# A nanobody against a PqqD family protein, swap by swap

Let's begin with the surface our binder covers: a patch of helices, short loops and the end of a strand on a PqqD family protein from the Bacillus cereus group. The binder is a nanobody of 126 residues. None of the binders here has been made or tested, and both their structures and their binding outcomes are computed.

Here is the target: MIEKYQIASHLIMRENDAALFDSSTFQIMKFNPTGFNLLLYLQKKECSFDEYREFANAQGISEEDFSSFFKKCLNQGIILLSKE

And here is the starting nanobody: QVQLVESGGGPVEAGGSLRLSCAASGYTSSIHYMAWFRQAPGKEREFLSVLEWDGGTTSIADSVKGRFTMSRDPAKITVYLQMNGLKPEDTAVYYCAAISYGIGVTRVHMEDIDDWGQGTQVTVSS

A model of the two together, with the target as the first chain:
């Protein structure tokens, strides 16, 4: 079984200003373009950790930067493990 | 918008030291990373270092590791670049940059920079 990750369903992505709108709290979180592009990729396609890491590496993002970003997004509930 | 003001540049003899400062003002709550870049004549801007504001973790580019150190004043939105063992090759305009939340713990991508300072000239004589 390959575990996959997705963006939390209550978060609405705003491409024009690289922001997430949290529909449950009405809060807005802005991201820098590189970080936002990682989230957009995951919104369009659920990914295993390895698939997601490989995409980030192809964008010129280091292993350490990816790991830090992914961990932060998991801890904040932005990225979730998908239900099966 | 954030305004960034660099200071501390100037002429210095090879082997000498300088400490650059960058003070941020305006909408500073948007700042998650601050970075130093430099631009030598005829060259593209080169990443030097980045500081993640929460926790104060810094990263330094390999080209200047061991000679340059980045730090912050936690009481102000101000970062520093301590430059030791300066060489004529370090002659450049040094820029401070502000970056919002996202990617930037070890390296900052040019497209992620929200605000640049005006720059401060460092000239290292032989």
């Amino acid at each position: 079984m390959i575990e996959k990750y997705q963006i939390a369903s209550h978060l609405i992505m705003r491409e024009n200003d690289a922001a997430l709108f949290d529909s449950s709290t009405f809060q807005i979180m802005k991201f820098n373009p590189t970080g936002f592009n990682l989230l957009l990729y995951l919104q369009k396609k659920e990914c295993s950790f390895d698939e997601y890491r490989e995409f980030a590496n192809a964008q010129g993002i280091s292993e350490e930067d990816f790991s830090s970003f992914f961990k932060k997004c998991l801890n904040q509930g932005i990225i979730l493990l998908s239900k099966e | 918008q954030v305004q960034l003001v660099e200071s501390g540049g100037g002429p210095v003899e090879a082997g000498g030291s300088l400490r650059l400062s960058c003070a941020a003002s305006g909408y500073t709550s948007s700042i998650h990373y601050m970075a130093w870049f430099r631009q030598a004549p005829g060259k593209e801007r080169e990443f030097l270092s980045v500081l993640e504001w929460d926790g104060g973790t810094t990263s330094i580019a390999d080209s200047v590791k061991g000679r340059f150190t980045m730090s912050r004043d936690p009481a102000k939105i101000t970062v520093y670049l301590q430059m030791n063992g300066l060489k004529p090759e370090d002659t450049a305009v040094y820029y401070c940059a502000a970056i919002s939340y996202g990617i930037g713990v070890t390296r900052v991508h040019m497209e992620d920079i929200d605000d640049w300072g005006q720059g401060t000239q460092v000239t290292v004589s032989s």

Numbering runs sequentially along each chain, without an antibody numbering scheme. On one side of the target patch are N32, P33 and T34. Across the middle lie the hydrophobic L38, I61 and F69, and around them are charged residues, including D65 and K72. The binder meets this surface mainly with CDR3, its third binding loop.

Each trial makes a swap in the working design, meaning the best binder so far, and is judged against it.

## Trial 1: Y33E

We start in CDR1, where the binder's Y33 only grazes target N32 and K72, and swap it for glutamate. In the presence of Y33E, predicted binding appears greatly diminished.

No reliable bound structure emerges. A glutamate near a lysine sounds attractive, but the tyrosine ring may be supporting the binder's own loops, a job a flexible acid would do poorly.

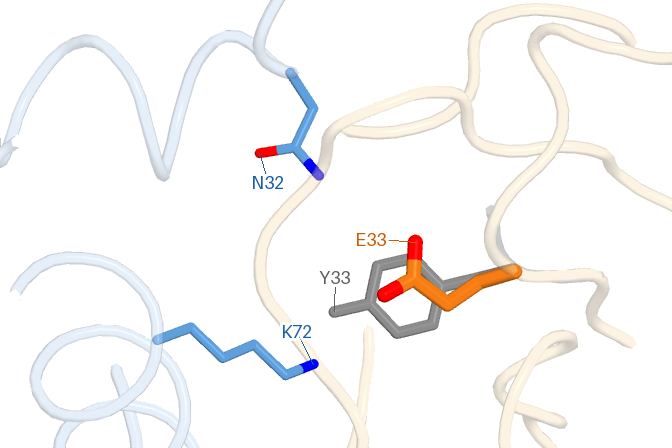
Y33E, laid onto the earlier design's pose near target N32 and K72, with the old side chain gray, the new one orange and the target's residues blue. These views use one predicted model apiece and draw its polar contacts as dashes; a bond that most other predictions lack is treated as absent in the text.

## Trial 2: E52Y

In CDR2, the binder's E52 forms a salt bridge with target K72. With E52Y, the binder's modelled hold on the target loosens sharply.

The variant has no trustworthy placement. Tyrosine gives up the negative charge and adds bulk, and either change could spoil the pairing with the lysine.

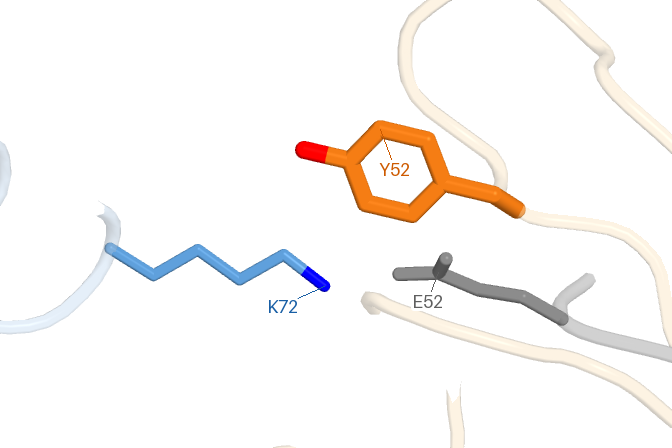
E52Y, shown with target K72.

## Trial 3: G104D

Now to CDR3, where the binder's G104, in slight contact with target D65, becomes aspartate. The computed outcome against the working design is strongly negative for binding.

The complex is too uncertain to read. Putting one acid beside another could cause repulsion, but the loop may also need glycine's small size and backbone freedom.

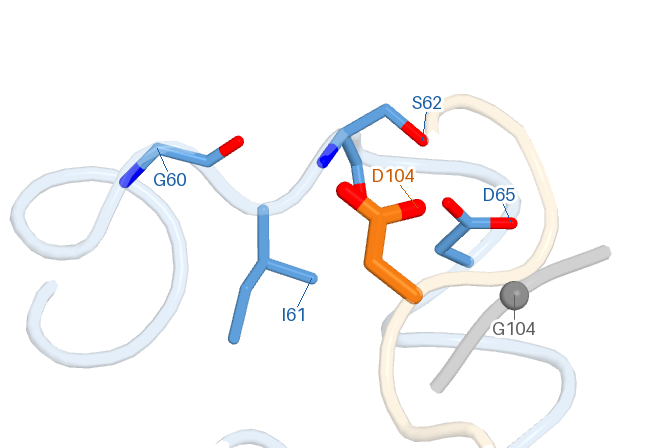
G104D, laid onto the earlier design's pose beside target G60, I61, S62 and D65.

## Trial 4: E111F

The binder's E111, also in CDR3, brushes target P33 and T34. Swap in phenylalanine, and the binder is predicted to perform about like the working design.

The ring brushes those same residues, while binder H109 loses its contact with target G60. This position seems too peripheral for a hydrophobic group to gain much. We keep E111.

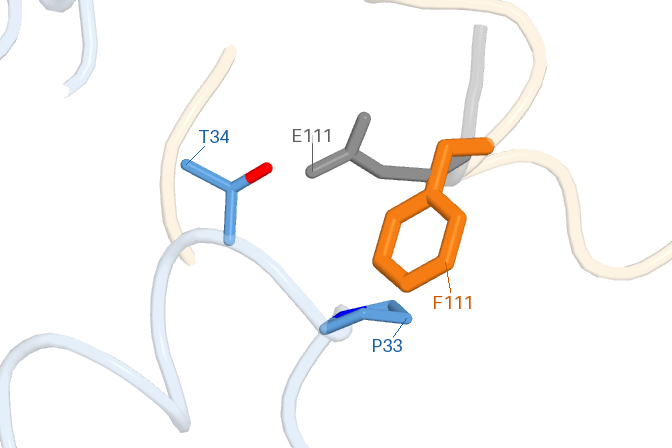
E111F, next to target P33 and T34.

## Trial 5: D112L

Next door, the binder's D112 rests against target N32, P33 and T34, and hydrogen bonds to both the side chain and backbone of T34. The D112L variant's predicted affinity sinks far below the working design's.

We get no dependable complex. Leucine is roughly aspartate's shape but its side chain cannot hydrogen bond, so the polar groups of T34 probably lose their partner.

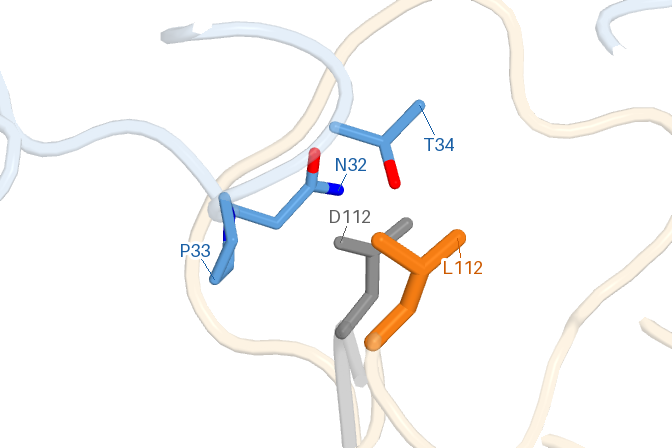
D112L, laid onto the earlier design's pose at target N32, P33 and T34.

## Trial 6: G104N

Back to the binder's G104, at the edge of target D65, this time with asparagine. In its presence, computed binding appears much weaker.

The binder finds no convincing position. Asparagine is neutral, so charge repulsion cannot explain both swaps here. More likely, the loop lacks room for these side chains or needs a bend that favors glycine.

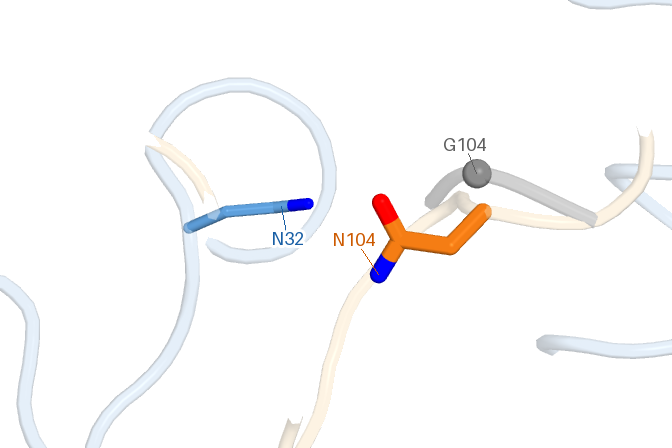
G104N, shown with target N32.

## Trial 7: T106S

The binder's T106 in CDR3 hydrogen bonds to target S62 and D65, lies against E64 and D65, and also bonds to D65 through its backbone. With T106S, the predicted hold loosens dramatically.

Serine keeps the hydroxyl, yet no credible complex forms. Threonine's extra methyl group may supply a snug fit and keep that hydroxyl pointing toward its partners.

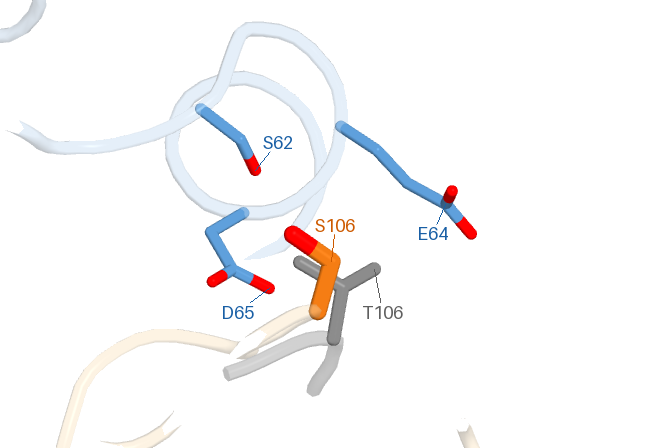
T106S, laid onto the earlier design's pose near target S62, E64 and D65.

## Trial 8: D112T

We return to the binder's D112, the hydrogen bond partner of target T34, and try threonine. Computed against the working design, the swap is heavily unfavorable for binding.

The bound arrangement is unresolved. Taken with leucine, this suggests that neither similar shape nor polarity is enough. T34 sits near the start of a helix, where exposed backbone NH groups welcome a carboxylate like aspartate's.

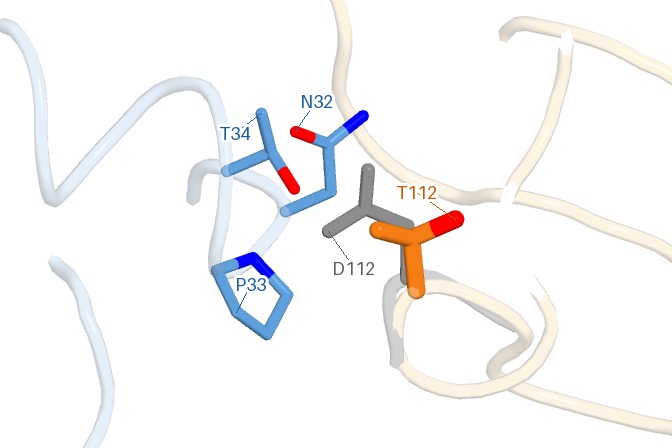
D112T, laid onto the earlier design's pose at target N32, P33 and T34.

## Trial 9: E111N

This time the binder's E111, lightly touching target P33 and T34, becomes asparagine. In the prediction, the binder performs much as the working design does.

N111 just reaches P33. Elsewhere, binder Y101 loses contact with target M29, and binder H109 with target G60. Since an aromatic ring and a small amide both pass here, the glutamate's charge probably matters little. With nothing gained, E111 stays.

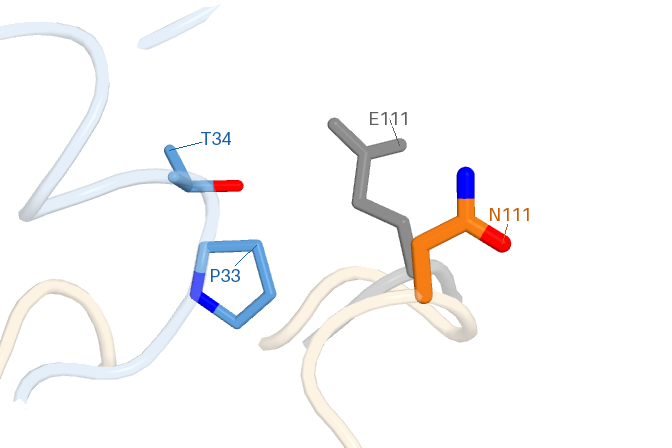
E111N, next to target P33 and T34.

## Trial 10: T106F

What about phenylalanine at the binder's T106, which nestles against target E64 and D65 and bonds to S62 and D65? This variant's predicted affinity falls well below the working design's.

There is no reliable structure to inspect. The swap removes the hydroxyl and brings a large nonpolar ring to an acidic surface, probably a mismatch in both size and chemistry.

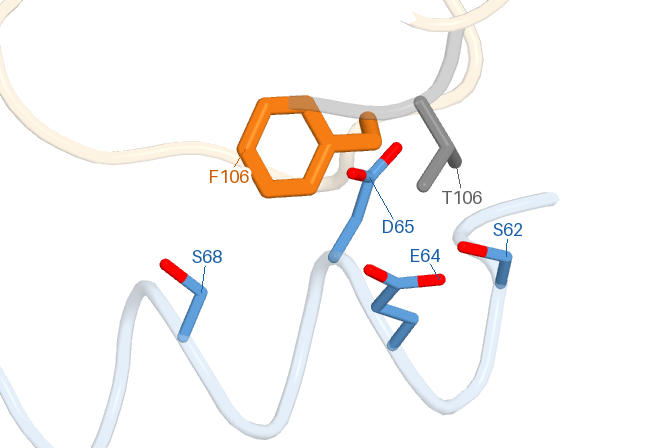
T106F, laid onto the earlier design's pose among target S62, E64, D65 and S68.

## Trial 11: Y33T

The binder's Y33, on the fringe of target N32 and K72, now becomes threonine. In the presence of Y33T, modelled binding appears severely reduced.

The binder cannot be placed with any certainty. Glutamate and threonine both remove the ring, which fits a structural role for it, though its faint target contacts do not explain such large losses.

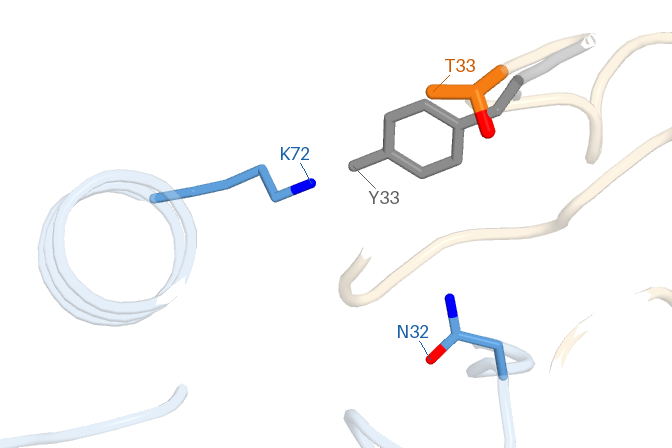
Y33T, shown with target N32 and K72.

## Trial 12: Y101F

The binder's Y101 in CDR3 lies against target M29, F31 and K72. It hydrogen bonds to Q76, and its backbone pairs with that of N32. With Y101F, which removes only the hydroxyl, the predicted hold tightens.

F101 keeps the F31 and K72 contacts and the backbone bond. The M29 contact and Q76 bond go, as does binder H109's contact with target G60. Those losses don't explain a gain, but a plain ring may sit more comfortably between F31 and the hydrocarbon stem of K72, with no hydroxyl to pull out of water. Y101F joins the working design.

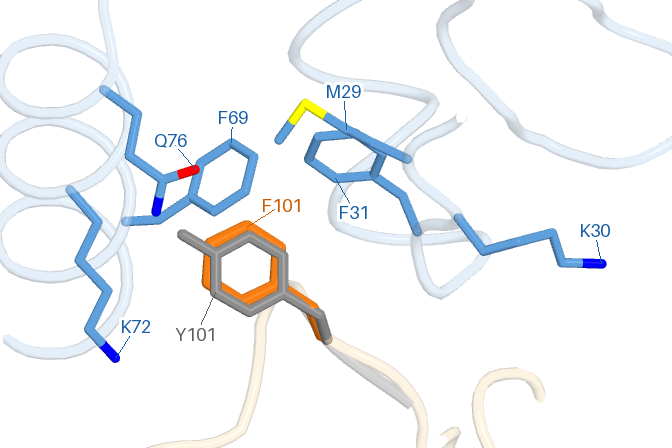
Y101F, among target M29, K30, F31, F69, K72 and Q76.

## Trial 13: F101M

The binder's new F101, seated against target F31 and K72, now becomes methionine. Relative to the working design, the computed outcome is decidedly negative for binding.

M101 keeps those contacts and the backbone bond to N32, and even reaches Q76. But binder S100 loses its backbone hydrogen bond to target N32, and binder T106 its bond to target S62. A rigid ring, whether tyrosine or phenylalanine, may brace the loop in a way flexible methionine cannot. We keep F101.

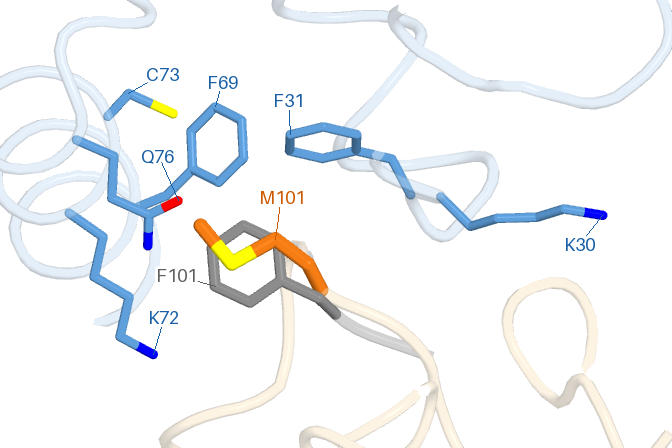
F101M, among target K30, F31, F69, K72, C73 and Q76.

## Trial 14: R107S

The binder's R107 in CDR3 makes only glancing contact with target D65. With serine in its place, the binder is predicted to underperform the working design by a wide margin.

No well-defined complex results. So slight a contact doesn't account for this. Arginine may offer longer-range attraction to this acidic stretch, or help hold the loop's shape.

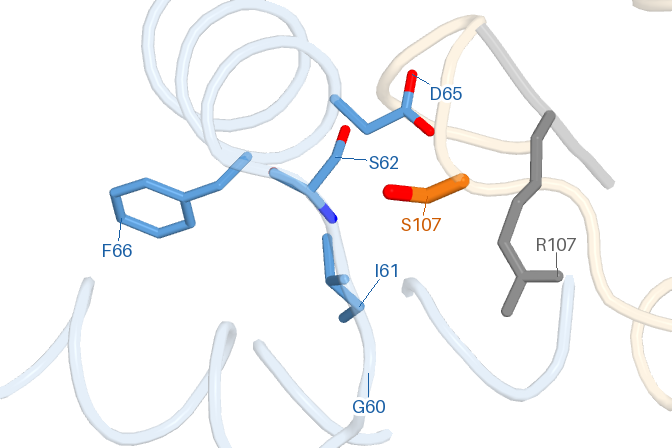
R107S, laid onto the earlier design's pose near target G60, I61, S62, D65 and F66.

## Trial 15: I99R

Near the base of CDR3, the binder's I99 presses against target N32. The I99R variant's expected affinity drops far below that of the working design.

Its placement is unreliable. A long, charged side chain probably fits badly where compact isoleucine sat, and could disturb N32, which several binder backbone groups bond to.

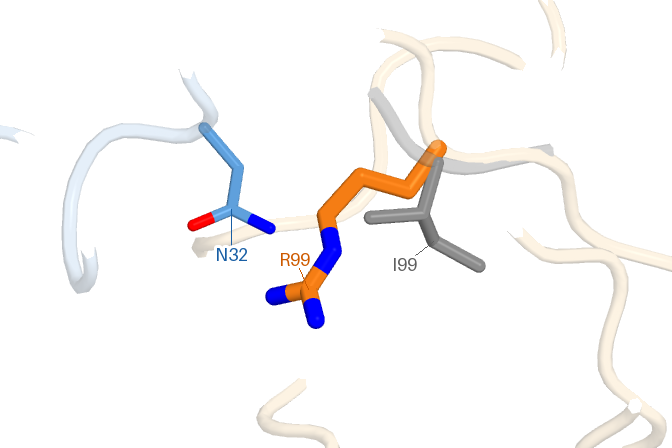
I99R, laid onto the earlier design's pose beside target N32.

## Trial 16: H109R

In the working design, the binder's H109 in CDR3 only skims target T34 and G60. In the presence of H109R, predicted binding appears enhanced.

R109 hydrogen bonds to the backbone of target Q59. That residue lies at the end of a helix, where exposed carbonyl oxygens suit a positive hydrogen bond donor, and arginine's extra reach probably makes the connection possible. We carry H109R forward alongside Y101F.

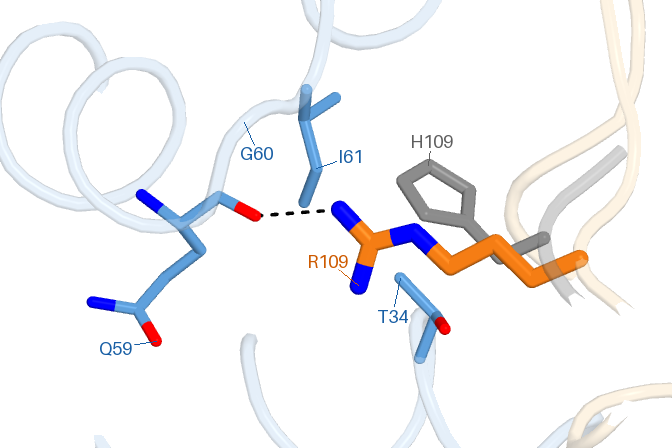
H109R, with target T34, Q59, G60 and I61.

## Trial 17: T106Y

The binder's T106 still sits against target E64 and D65, bonding to D65 through both side chain and backbone. With T106Y, the computed hold slackens greatly.

No believable complex emerges. Tyrosine has a hydroxyl, but carries it much farther from the backbone. Serine, phenylalanine and tyrosine together suggest that this spot needs threonine's compact, branched shape with a hydroxyl close in.

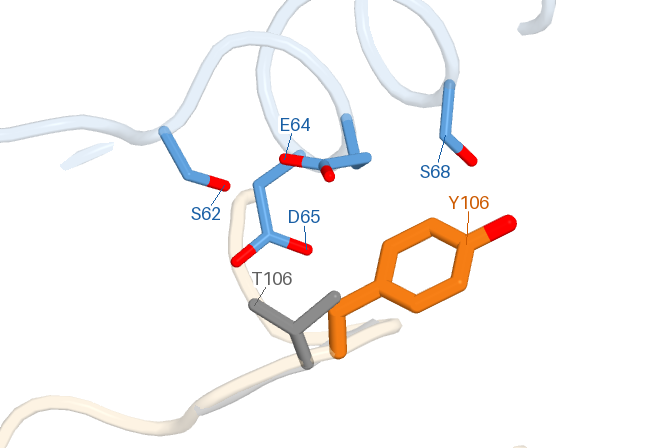
T106Y, among target S62, E64, D65 and S68.

## Trial 18: G104N

The binder's G104, still just touching target D65, is swapped for asparagine again, now with F101 and R109 in place. Computed against this working design, the swap is very damaging to binding.

As before, the complex is poorly defined. The apparent need for glycine seems to be local, and the swaps elsewhere in the loop do not relieve it.

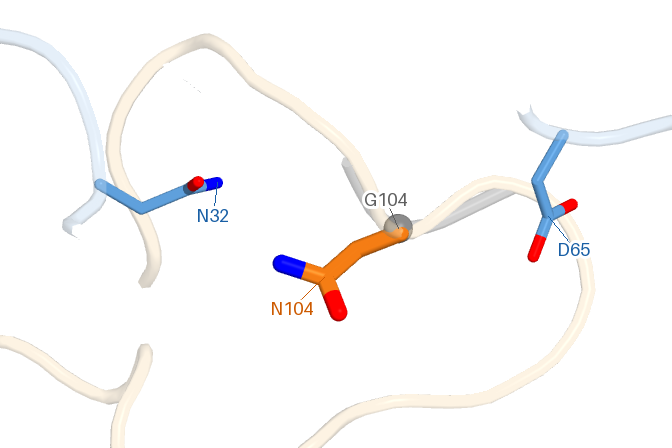
G104N, shown with target N32 and D65.

## Trial 19: S100Y

The binder's S100 in CDR3 hydrogen bonds to target N32 through its backbone. With tyrosine there, the binder is predicted to fall far short of the working design.

We have no dependable view of the contacts. Tyrosine could in principle make the same backbone bond, so its bulk probably crowds the interface or distorts the loop.

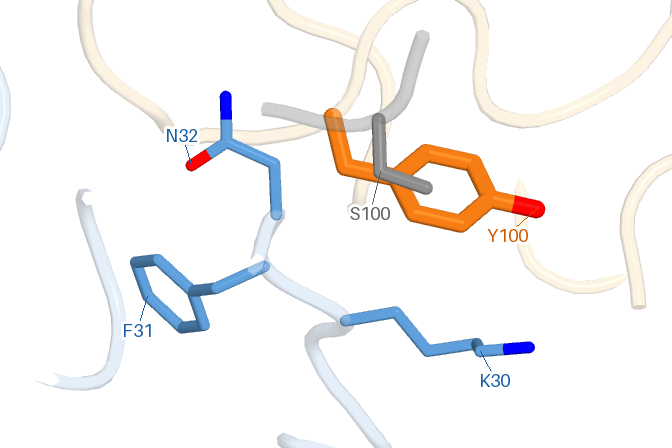
S100Y, near target K30, F31 and N32.

## The resulting design

The best design overall carries Y101F+H109R. It is predicted to bind far better than the starting nanobody, and its interface is modelled with confidence.

Here is its sequence: QVQLVESGGGPVEAGGSLRLSCAASGYTSSIHYMAWFRQAPGKEREFLSVLEWDGGTTSIADSVKGRFTMSRDPAKITVYLQMNGLKPEDTAVYYCAAISFGIGVTRVRMEDIDDWGQGTQVTVSS

In this complex, binder F101 touches target F69 and C73 as well as F31 and K72. Binder D114 forms a salt bridge with target K30, while binder T106 no longer bonds to target S62.

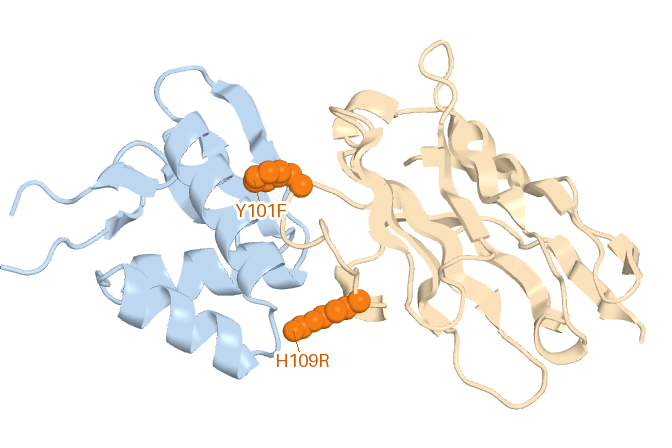
The whole final complex, with the target pale blue, the binder pale orange and the side chains that differ from the start as orange spheres.

## What this target wants from a binder

The predictions favor a CDR3 whose backbone lies close to the target, with binder S100, F101 and I103 bonding to target N32, and binder V105 and T106 to target D65. Hydrophobic side chains complete the core: phenylalanine at 101, compact isoleucine at 99, and I103 against target T34, L38, I61, D65 and F69. Positions 103, 105 and 114 were never swapped, so their roles rest on modelled contacts alone.

Around that core, the predictions favor closely matched polar partners: glutamate at binder 52 for target K72, threonine at 106 for D65, aspartate at 112 for T34, and arginine at 109 for the backbone of Q59. Binder position 111 tolerates both swaps tried, without benefit.

They disfavor added bulk at binder positions 100, 104 and 106, a long charged side chain at 99, and losing the ring at 101. They also warn against trimming T106 to serine, or treating binder Y33, G104 and R107 as spare. Those three hardly touch the target, yet every swap tried there brings a large predicted loss.